# Reading a minibinder interface on cytosine deaminase

A loop glycine, flanked by an aspartate and a pair of valines, is the most distinctive residue of this site on cytosine deaminase. With no side chain, it leaves its backbone open to a partner, here a helical minibinder of 91 residues. All structures are predicted, and every outcome is computed from them rather than measured.

Target sequence: MNDELGLQIAYEEAVKSYEEGGIPIGAALVSADGVVLGRGHNERIQKNNPILHAETAALIDAGRVDAKVYKVATMYSTLASCFMCSGACLLYGINRVVMGENKTVQGGEELLASKGVKVVNMNSEKCYDLLQKFIKERPQEWHQAHPEEFEA

Starting binder: NRFLERLIQYVVKKYKLSPEQEAELRAVSARAMEFYYNKHIKPYKDDPNSPEGQYRYRRWEEFGESDLKLMVYTTVDRLREEQAERDGLNN

This is the structural model for those sequences.
């Protein structure tokens, strides 16, 4: 799997979210053959929906997918997946998760690894920089979306 | 799709794919294109109230270049890995 190209698709979704005024986090669910089953971005702000994260948007866009396809698919996300999205990956048996960065926040990396999911961090500067740009511009929107991360 | 055809020709030349490998790449690509057509175009084609706006946003050329690159290079990587295994290469 070409993880740079997979993450690029997630990054393009993050850019779309930013252009819409939303939180610039993107995701893509990609089959073993490199087919984008679904892609999406955080729409908390755009849709007034706190559980519409990038990964859940990508899963919704993919629609109903056969279990054997999930097992060999990769979820790309520009930011570490939270516990909700990590749980969705576990629920459907997605065994490979690739993130752009986890400097801004950490998520369910340890949970995923404990269940045998392969977790890859690309340490992408562009994913990080885009999210930091949003946080500088709209810190109250970020804080509201991530109250646990700020207060631990 | 003009972009896809150019990309296939490029990777065939660059990686010196055999006629059999090129045929496999084209078969995988055709299945992927059918999947994308069924996902993004077919549901909206016969709905007169919906298709124009959604069709434009999901038009293959606007939406699919990164998607097509990922599929093509994933397939090329697999074909090259399989060839290396057949050649019996060690470390």
């Amino acid at each position: 799997m070409n993880d740079e190209l997979g993450l690029q698709i997630a990054y393009e979704e993050a850019v779309k979210s930013y252009e819409e005024g939303g939180i610039p986090i993107g995701a893509a669910l990609v089959s073993a053959d490199g087919v984008v089953l679904g892609r999406g971005h955080n729409e908390r702000i755009q849709k007034n929906n706190p559980i519409l994260h990038a990964e859940t948007a990508a899963l919704i866009d993919a629609g109903r997918v056969d279990a054997k396809v999930y097992k060999v698919a990769t979820m790309y996300s520009t930011l570490a997946s939270c516990f909700m999205c990590s749980g969705a990956c576990l629920l459907y048996g997605i065994n490979r998760v690739v993130m752009g960065e986890n400097k801004t926040v950490q998520g369910g990396e340890e949970l995923l690894a404990s269940k045998g999911v392969k977790v890859v961090n690309m340490n992408s500067e562009k994913c990080y920089d885009l999210l930091q740009k949003f946080i500088k511009e709209r810190p109250q929107e970020w804080h509201q979306a991530h109250p646990e991360e700020f207060e631990a | 799709n003009r972009f896809l055809e150019r990309l296939i020709q490029y990777v065939v030349k660059k990686y010196k794919l055999s006629p059999e490998q090129e045929a496999e790449l084209r078969a995988v690509s055709a299945r992927a294109m059918e999947f994308y057509y069924n996902k993004h175009i077919k549901p909206y084609k016969d709905d007169p109230n919906s298709p124009e706006g959604q069709y434009r946003y999901r038009r293959w050329e606007e939406f699919g270049e990164s998607d097509l690159k990922l599929m093509v290079y994933t397939t090329v990587d697999r074909l090259r890995e399989e060839q290396a295994e057949r050649d019996g290469l060690n470390n």

Each variant edits the current lead, which at first is the starting binder.

## 1. F35N, D67E and L70Q

Can polar residues replace greasy ones while an acid grows longer? In binder helix 2, F35 lies against target V35 and L37. In helix 3, D67 touches target V36 and pairs with R39, while L70 nestles among target L5, G6, I9, V30 and G34.

The variant ranks far worse, and no reliable binding arrangement emerges. Putting amides on hydrophobic patches is a plausible cause, though the edits cannot be separated.

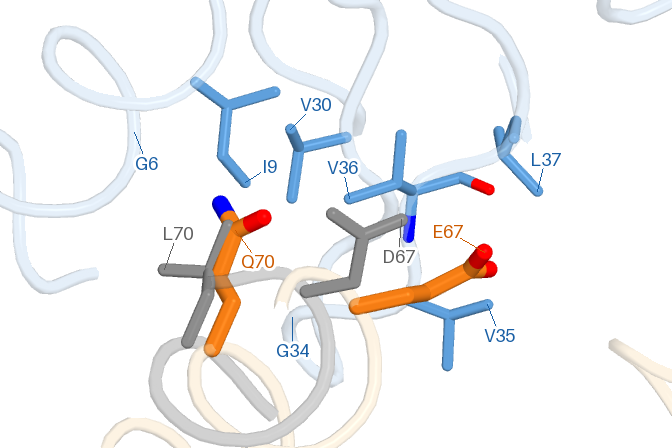
L70Q and D67E, laid onto the earlier pose near target I9, V30 and V36, with old side chains gray, new ones orange and target residues blue. Each close-up shows one of several predicted models, with close polar atoms joined by dashes; the discussion ignores those that don't recur across predictions.

## 2. H40Y

What does a tyrosine do at the end of a run of contacts? H40, in binder helix 2, has no lasting hold on the target itself.

The modelled interaction gets stronger, and this becomes the current lead. Y40 makes no steady contact either, but binder Y55 and R56 now bond to target D61, while binder D67 leaves target V36. The effect may be indirect, through how the helices sit.

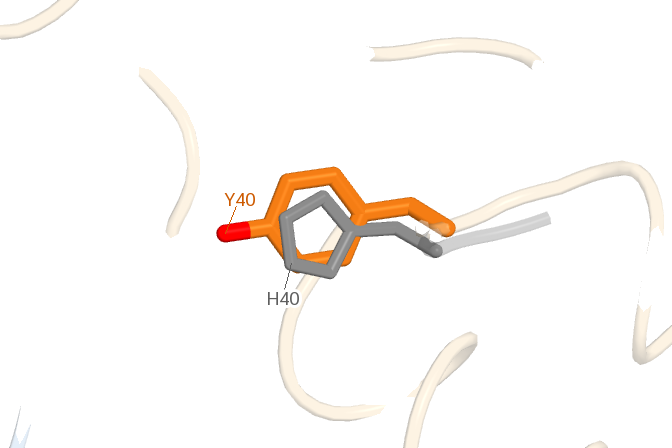
H40Y, with no target residue close enough to draw.

## 3. F35A, Y55T and S66G

What happens when several side chains shrink? Binder F35 covers target V35 and L37, while Y55 and S66, in helix 3, hydrogen-bond to target D61 and E12 respectively.

This variant scores below the lead. None of the replacements keeps a steady contact, and binder Y36 loses target V35 and V36. New contacts elsewhere apparently fail to compensate.

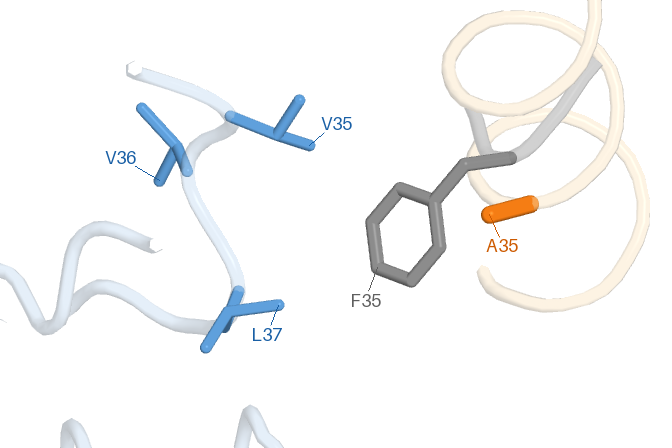
F35A beside target V35, V36 and L37.

## 4. A32R, Y36L and E62Q

How does the interface take a new charge, a lost ring and a neutralized acid? In binder helix 2, A32 grazes target V35, and Y36 rests on target V35 and V36, hydrogen-bonding to the latter's backbone. In helix 3, E62 pairs with target K16 near E13.

The modelled interaction gets much weaker. Binder R32 reaches target D33 and V35, but L36 and Q62 only brush the surface. The lost hydrogen bond and salt bridge are both suspects.

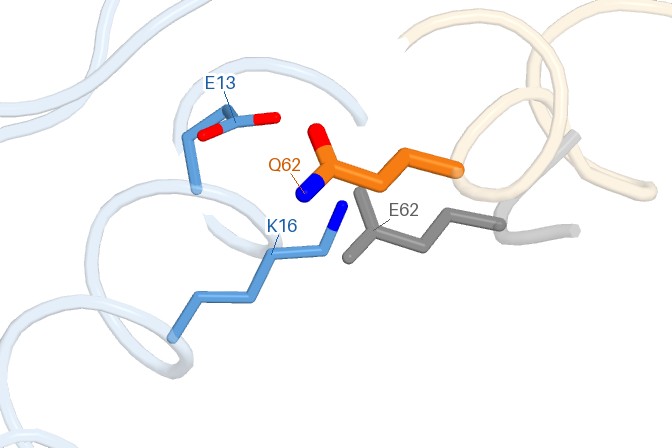
E62Q beside target E13 and K16.

## 5. Y36I, K39E and L70Y

Can a ring move between helices while a charge flips? Binder Y36 holds the target's valine pair, and L70 fills the patch around target L5 and V30. Binder K39 bonds to the backbones of target L37 and D61 and forms a salt bridge with D61.

The variant falls far below the lead, with no trustworthy placement. Glutamate could repel target D61, isoleucine has no hydroxyl to offer, and tyrosine may crowd the leucine's site.

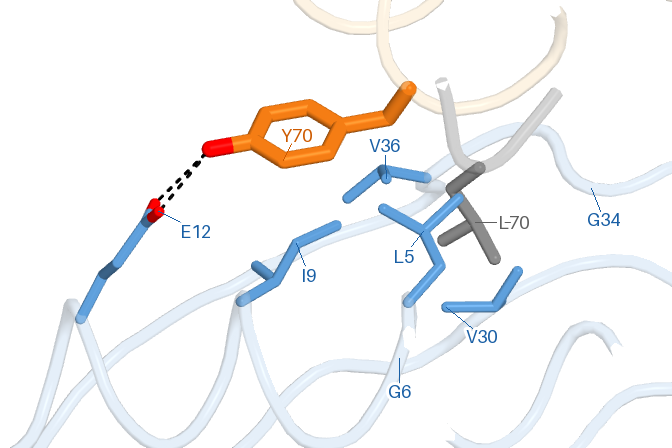
L70Y among target L5, I9, V30 and G34.

## 6. A32V

What does a little more bulk do beside the target's loop? Binder A32 only just reaches target V35.

It ranks worse. V32 does settle against that valine, and binder K39 and Y40 gain hydrogen bonds. However, K39 loses its salt bridge to target D61, and binder F35 and L70 leave target L37 and G6. The branched side chain may nudge the binder off better contacts.

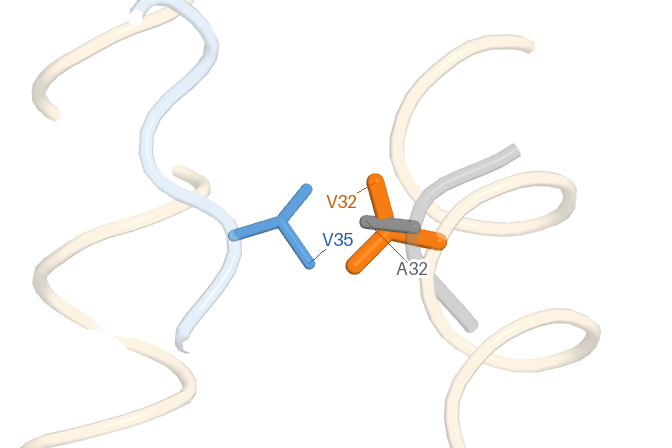
A32V beside target V35.

## 7. E62I

Can a hydrocarbon stand in for an acid? Binder E62 lies along target K16 and pairs with its charge, close to the like-charged target E13.

The modelled interaction gets weaker. I62 still touches K16, but the salt bridge goes, as do hydrogen bonds from binder Y55 and R56 to target D61. This charged stretch probably suits a side chain that can form an ion pair.

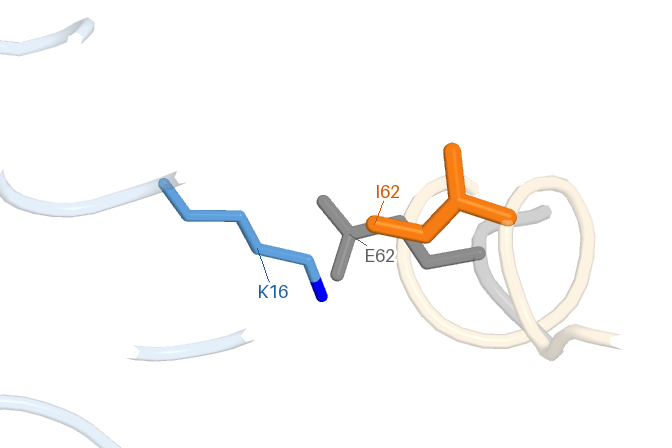
E62I beside target K16.

## 8. L70I

Does the position of a branch matter? Binder L70 sits against target L5, G6, V30 and G34.

The ranking is about level, so the lead keeps leucine. I70 gives up target G6, adds M1 and I9, and retains the rest. The patch seems to accept either aliphatic shape at this size.

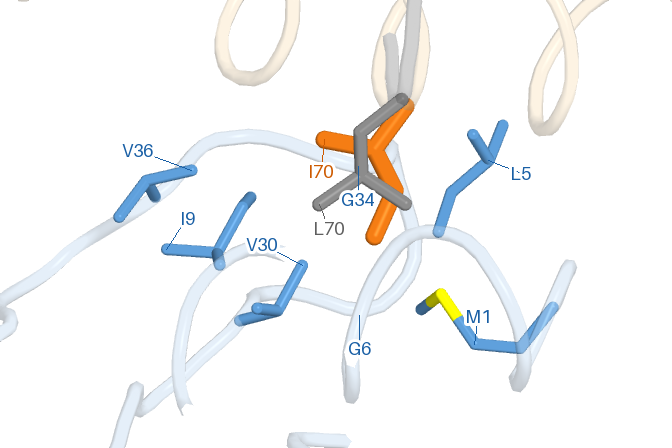
L70I among target M1, L5, I9, V30 and G34.

## 9. D67S

What follows from trading a charge for a small hydroxyl? Binder D67 forms a salt bridge with target R39.

The variant scores above the lead and replaces it. S67 merely skims target I9, G34, V36 and R39. Binder F63 now leans on R39, while binder Y55 and R56 release target D61. Closer ring packing might offset the lost bonds, but the contacts do not clearly explain the gain.

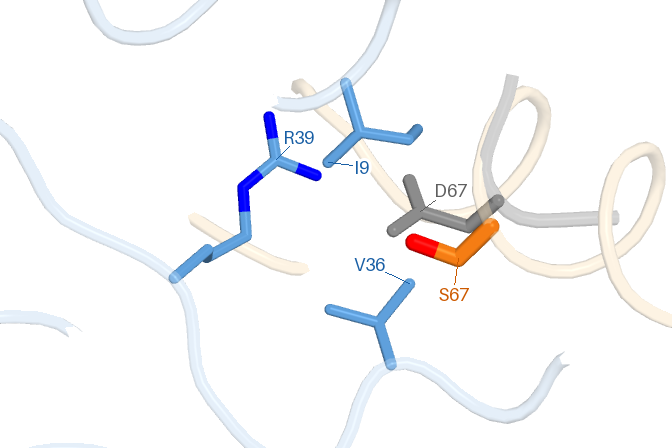
D67S near target I9, V36 and R39.

## 10. E62R, S67D and T75V

How do a charge reversal, a returning aspartate and a new valine combine in helix 3? Binder E62 pairs with target K16, S67 lightly touches the area around target V36 and R39, and T75 grazes target D33.

The modelled interaction gets stronger, so all three edits carry forward. R62 lies along target K16 despite their like charges and pairs with target E19. D67 again engages target V36 and R39, while V75 still only grazes D33. Binder F63 gains target E13, and binder R78 pairs with target D33. The added salt bridges may help, but no edit earns the credit alone.

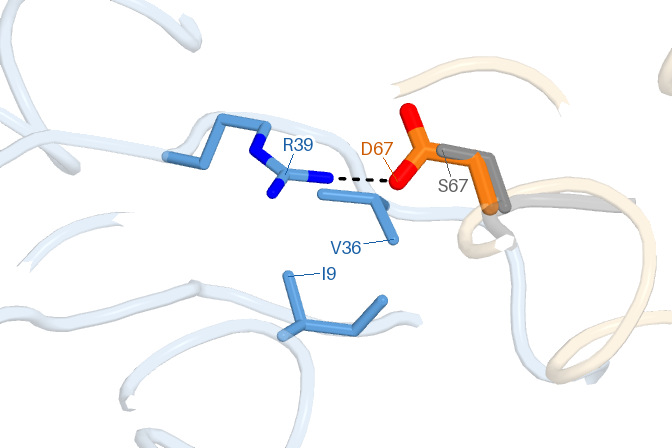
S67D near target I9, V36 and R39.

## 11. Y40H

What does histidine do in this new setting? Binder Y40 makes only glancing contact with target R39 and D61.

This variant ranks far worse. H40 has no steady partner, binder R59 loses its salt bridge to target E13, and binder R62 stops resting on target K16. Tyrosine has now beaten histidine in two backgrounds, perhaps by supporting neighboring contacts.

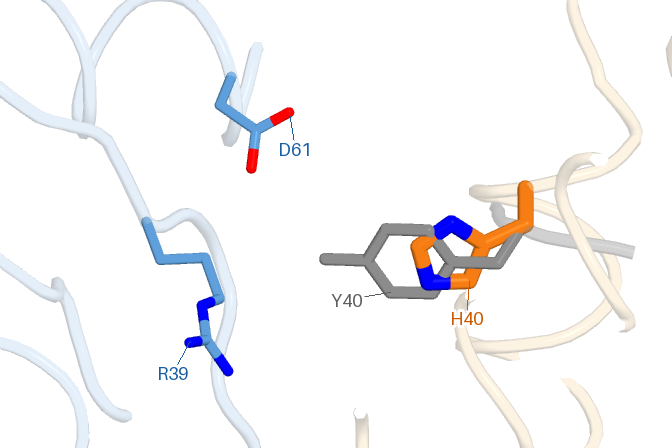
Y40H near target R39 and D61.

## 12. R59E

Does the sign of a charge matter on a mixed surface? R59, in binder helix 3, pairs with target E13 but lies near the positive target R39.

The modelled interaction is essentially unchanged, and arginine stays. E59 pairs with target K16 while sitting near E13. Each charge finds both a partner and a like-charged neighbor, which may explain the tie.

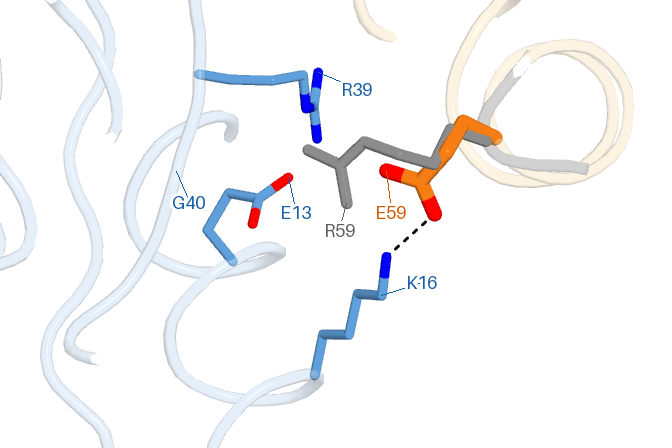
R59E near target E13, K16 and R39.

## 13. Q9K, D67E and K69A

What comes of adding one lysine, removing another and lengthening an acid? Q9, in binder helix 1, has no regular target contact. Binder D67 engages target V36 and R39, and binder K69 lies against target L5.

The result scores below the lead. K9 remains out of contact and E67 keeps the aspartate's partners, but A69 hardly reaches L5. Binder Y36, R62 and F63 also lose some packing. Thinner coverage could be responsible, though no edit is isolated.

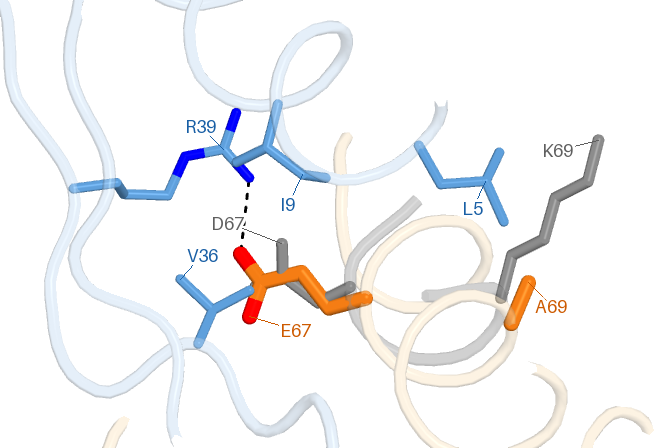
D67E and K69A near target L5, V36 and R39.

## 14. V28H, F63W and T74L

What do larger side chains do across the interface? V28, in binder helix 2, touches target D33. In helix 3, F63 spans target E12, E13, K16 and R39, and T74 meets target M1, D33 and G34.

The modelled interaction gets much weaker. H28 keeps D33, but W63 loses E13 and K16, and L74 loses D33. Binder L70 also leaves target G34, and binder M71 loses its backbone hydrogen bond to that glycine. The extra bulk may pry helix 3 from the loop.

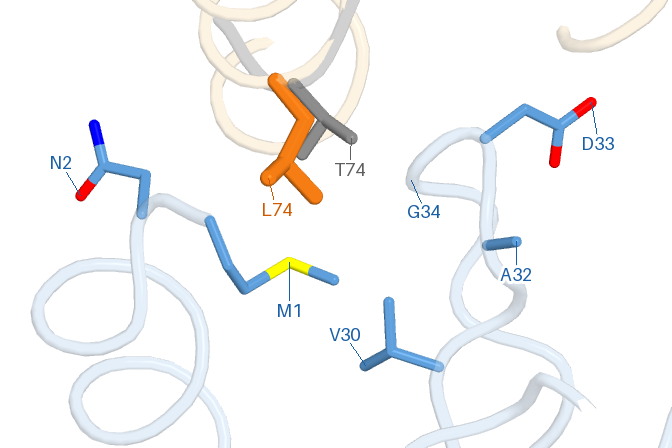
T74L near target M1, D33 and G34.

## 15. R59F

Can an aromatic ring serve in place of arginine? Binder R59 forms a salt bridge with target E13, near target R39.

The variant ranks far worse. F59 finds no steady contact, binder R62 loses target K16 and E19, and binder F63 leaves target E12. Since glutamate is tolerated here, the position seems to favor a charged side chain of either sign.

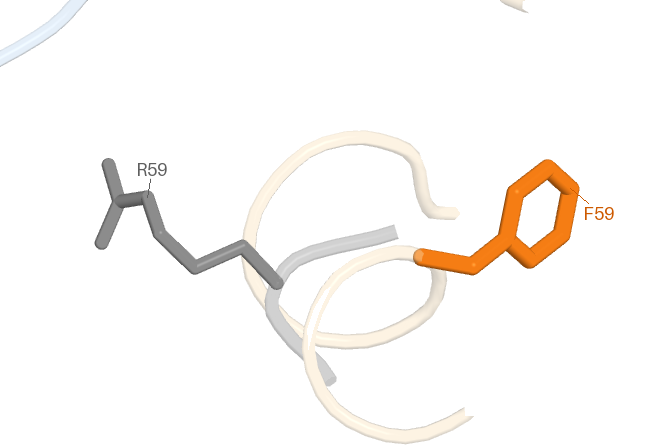
R59F, with the old binder laid onto the new pose and no target residue close enough to draw.

## What this target wants

The best design is variant 10, which carries H40Y, E62R and T75V. It ranks far better than the start, and its predicted interface is confident.

Final binder: NRFLERLIQYVVKKYKLSPEQEAELRAVSARAMEFYYNKYIKPYKDDPNSPEGQYRYRRWERFGESDLKLMVYTVVDRLREEQAERDGLNN

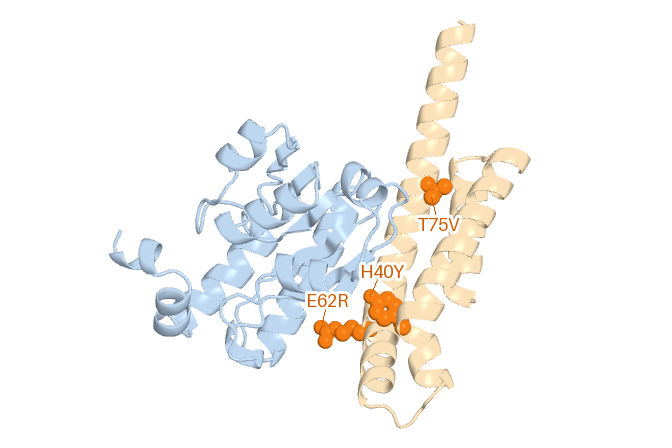
The final complex, with the target pale blue, the binder pale orange and side chains that differ from the start as orange spheres.

The predictions favor leucine or isoleucine at binder position 70, on the patch formed by target L5, V30 and G34, with the backbone of binder M71 bonded to that glycine. They also favor keeping binder F35 and Y36 over target V35 to L37, K39 against target D61, and F63 across target E12, E13, K16 and R39, although these four are edited only in combinations.

Around that core, the models prefer tyrosine to histidine at binder position 40, alanine to valine at 32, and charged side chains at 59 and 62. Position 67 accepts aspartate or serine, so its salt bridge appears optional.

Avoid hydrophobic replacements facing the target's charged helix, and be wary of added bulk beside the glycine loop or polar residues on the greasy patches. Judge each edit by the whole modelled interface, since a new local contact can come with larger losses elsewhere.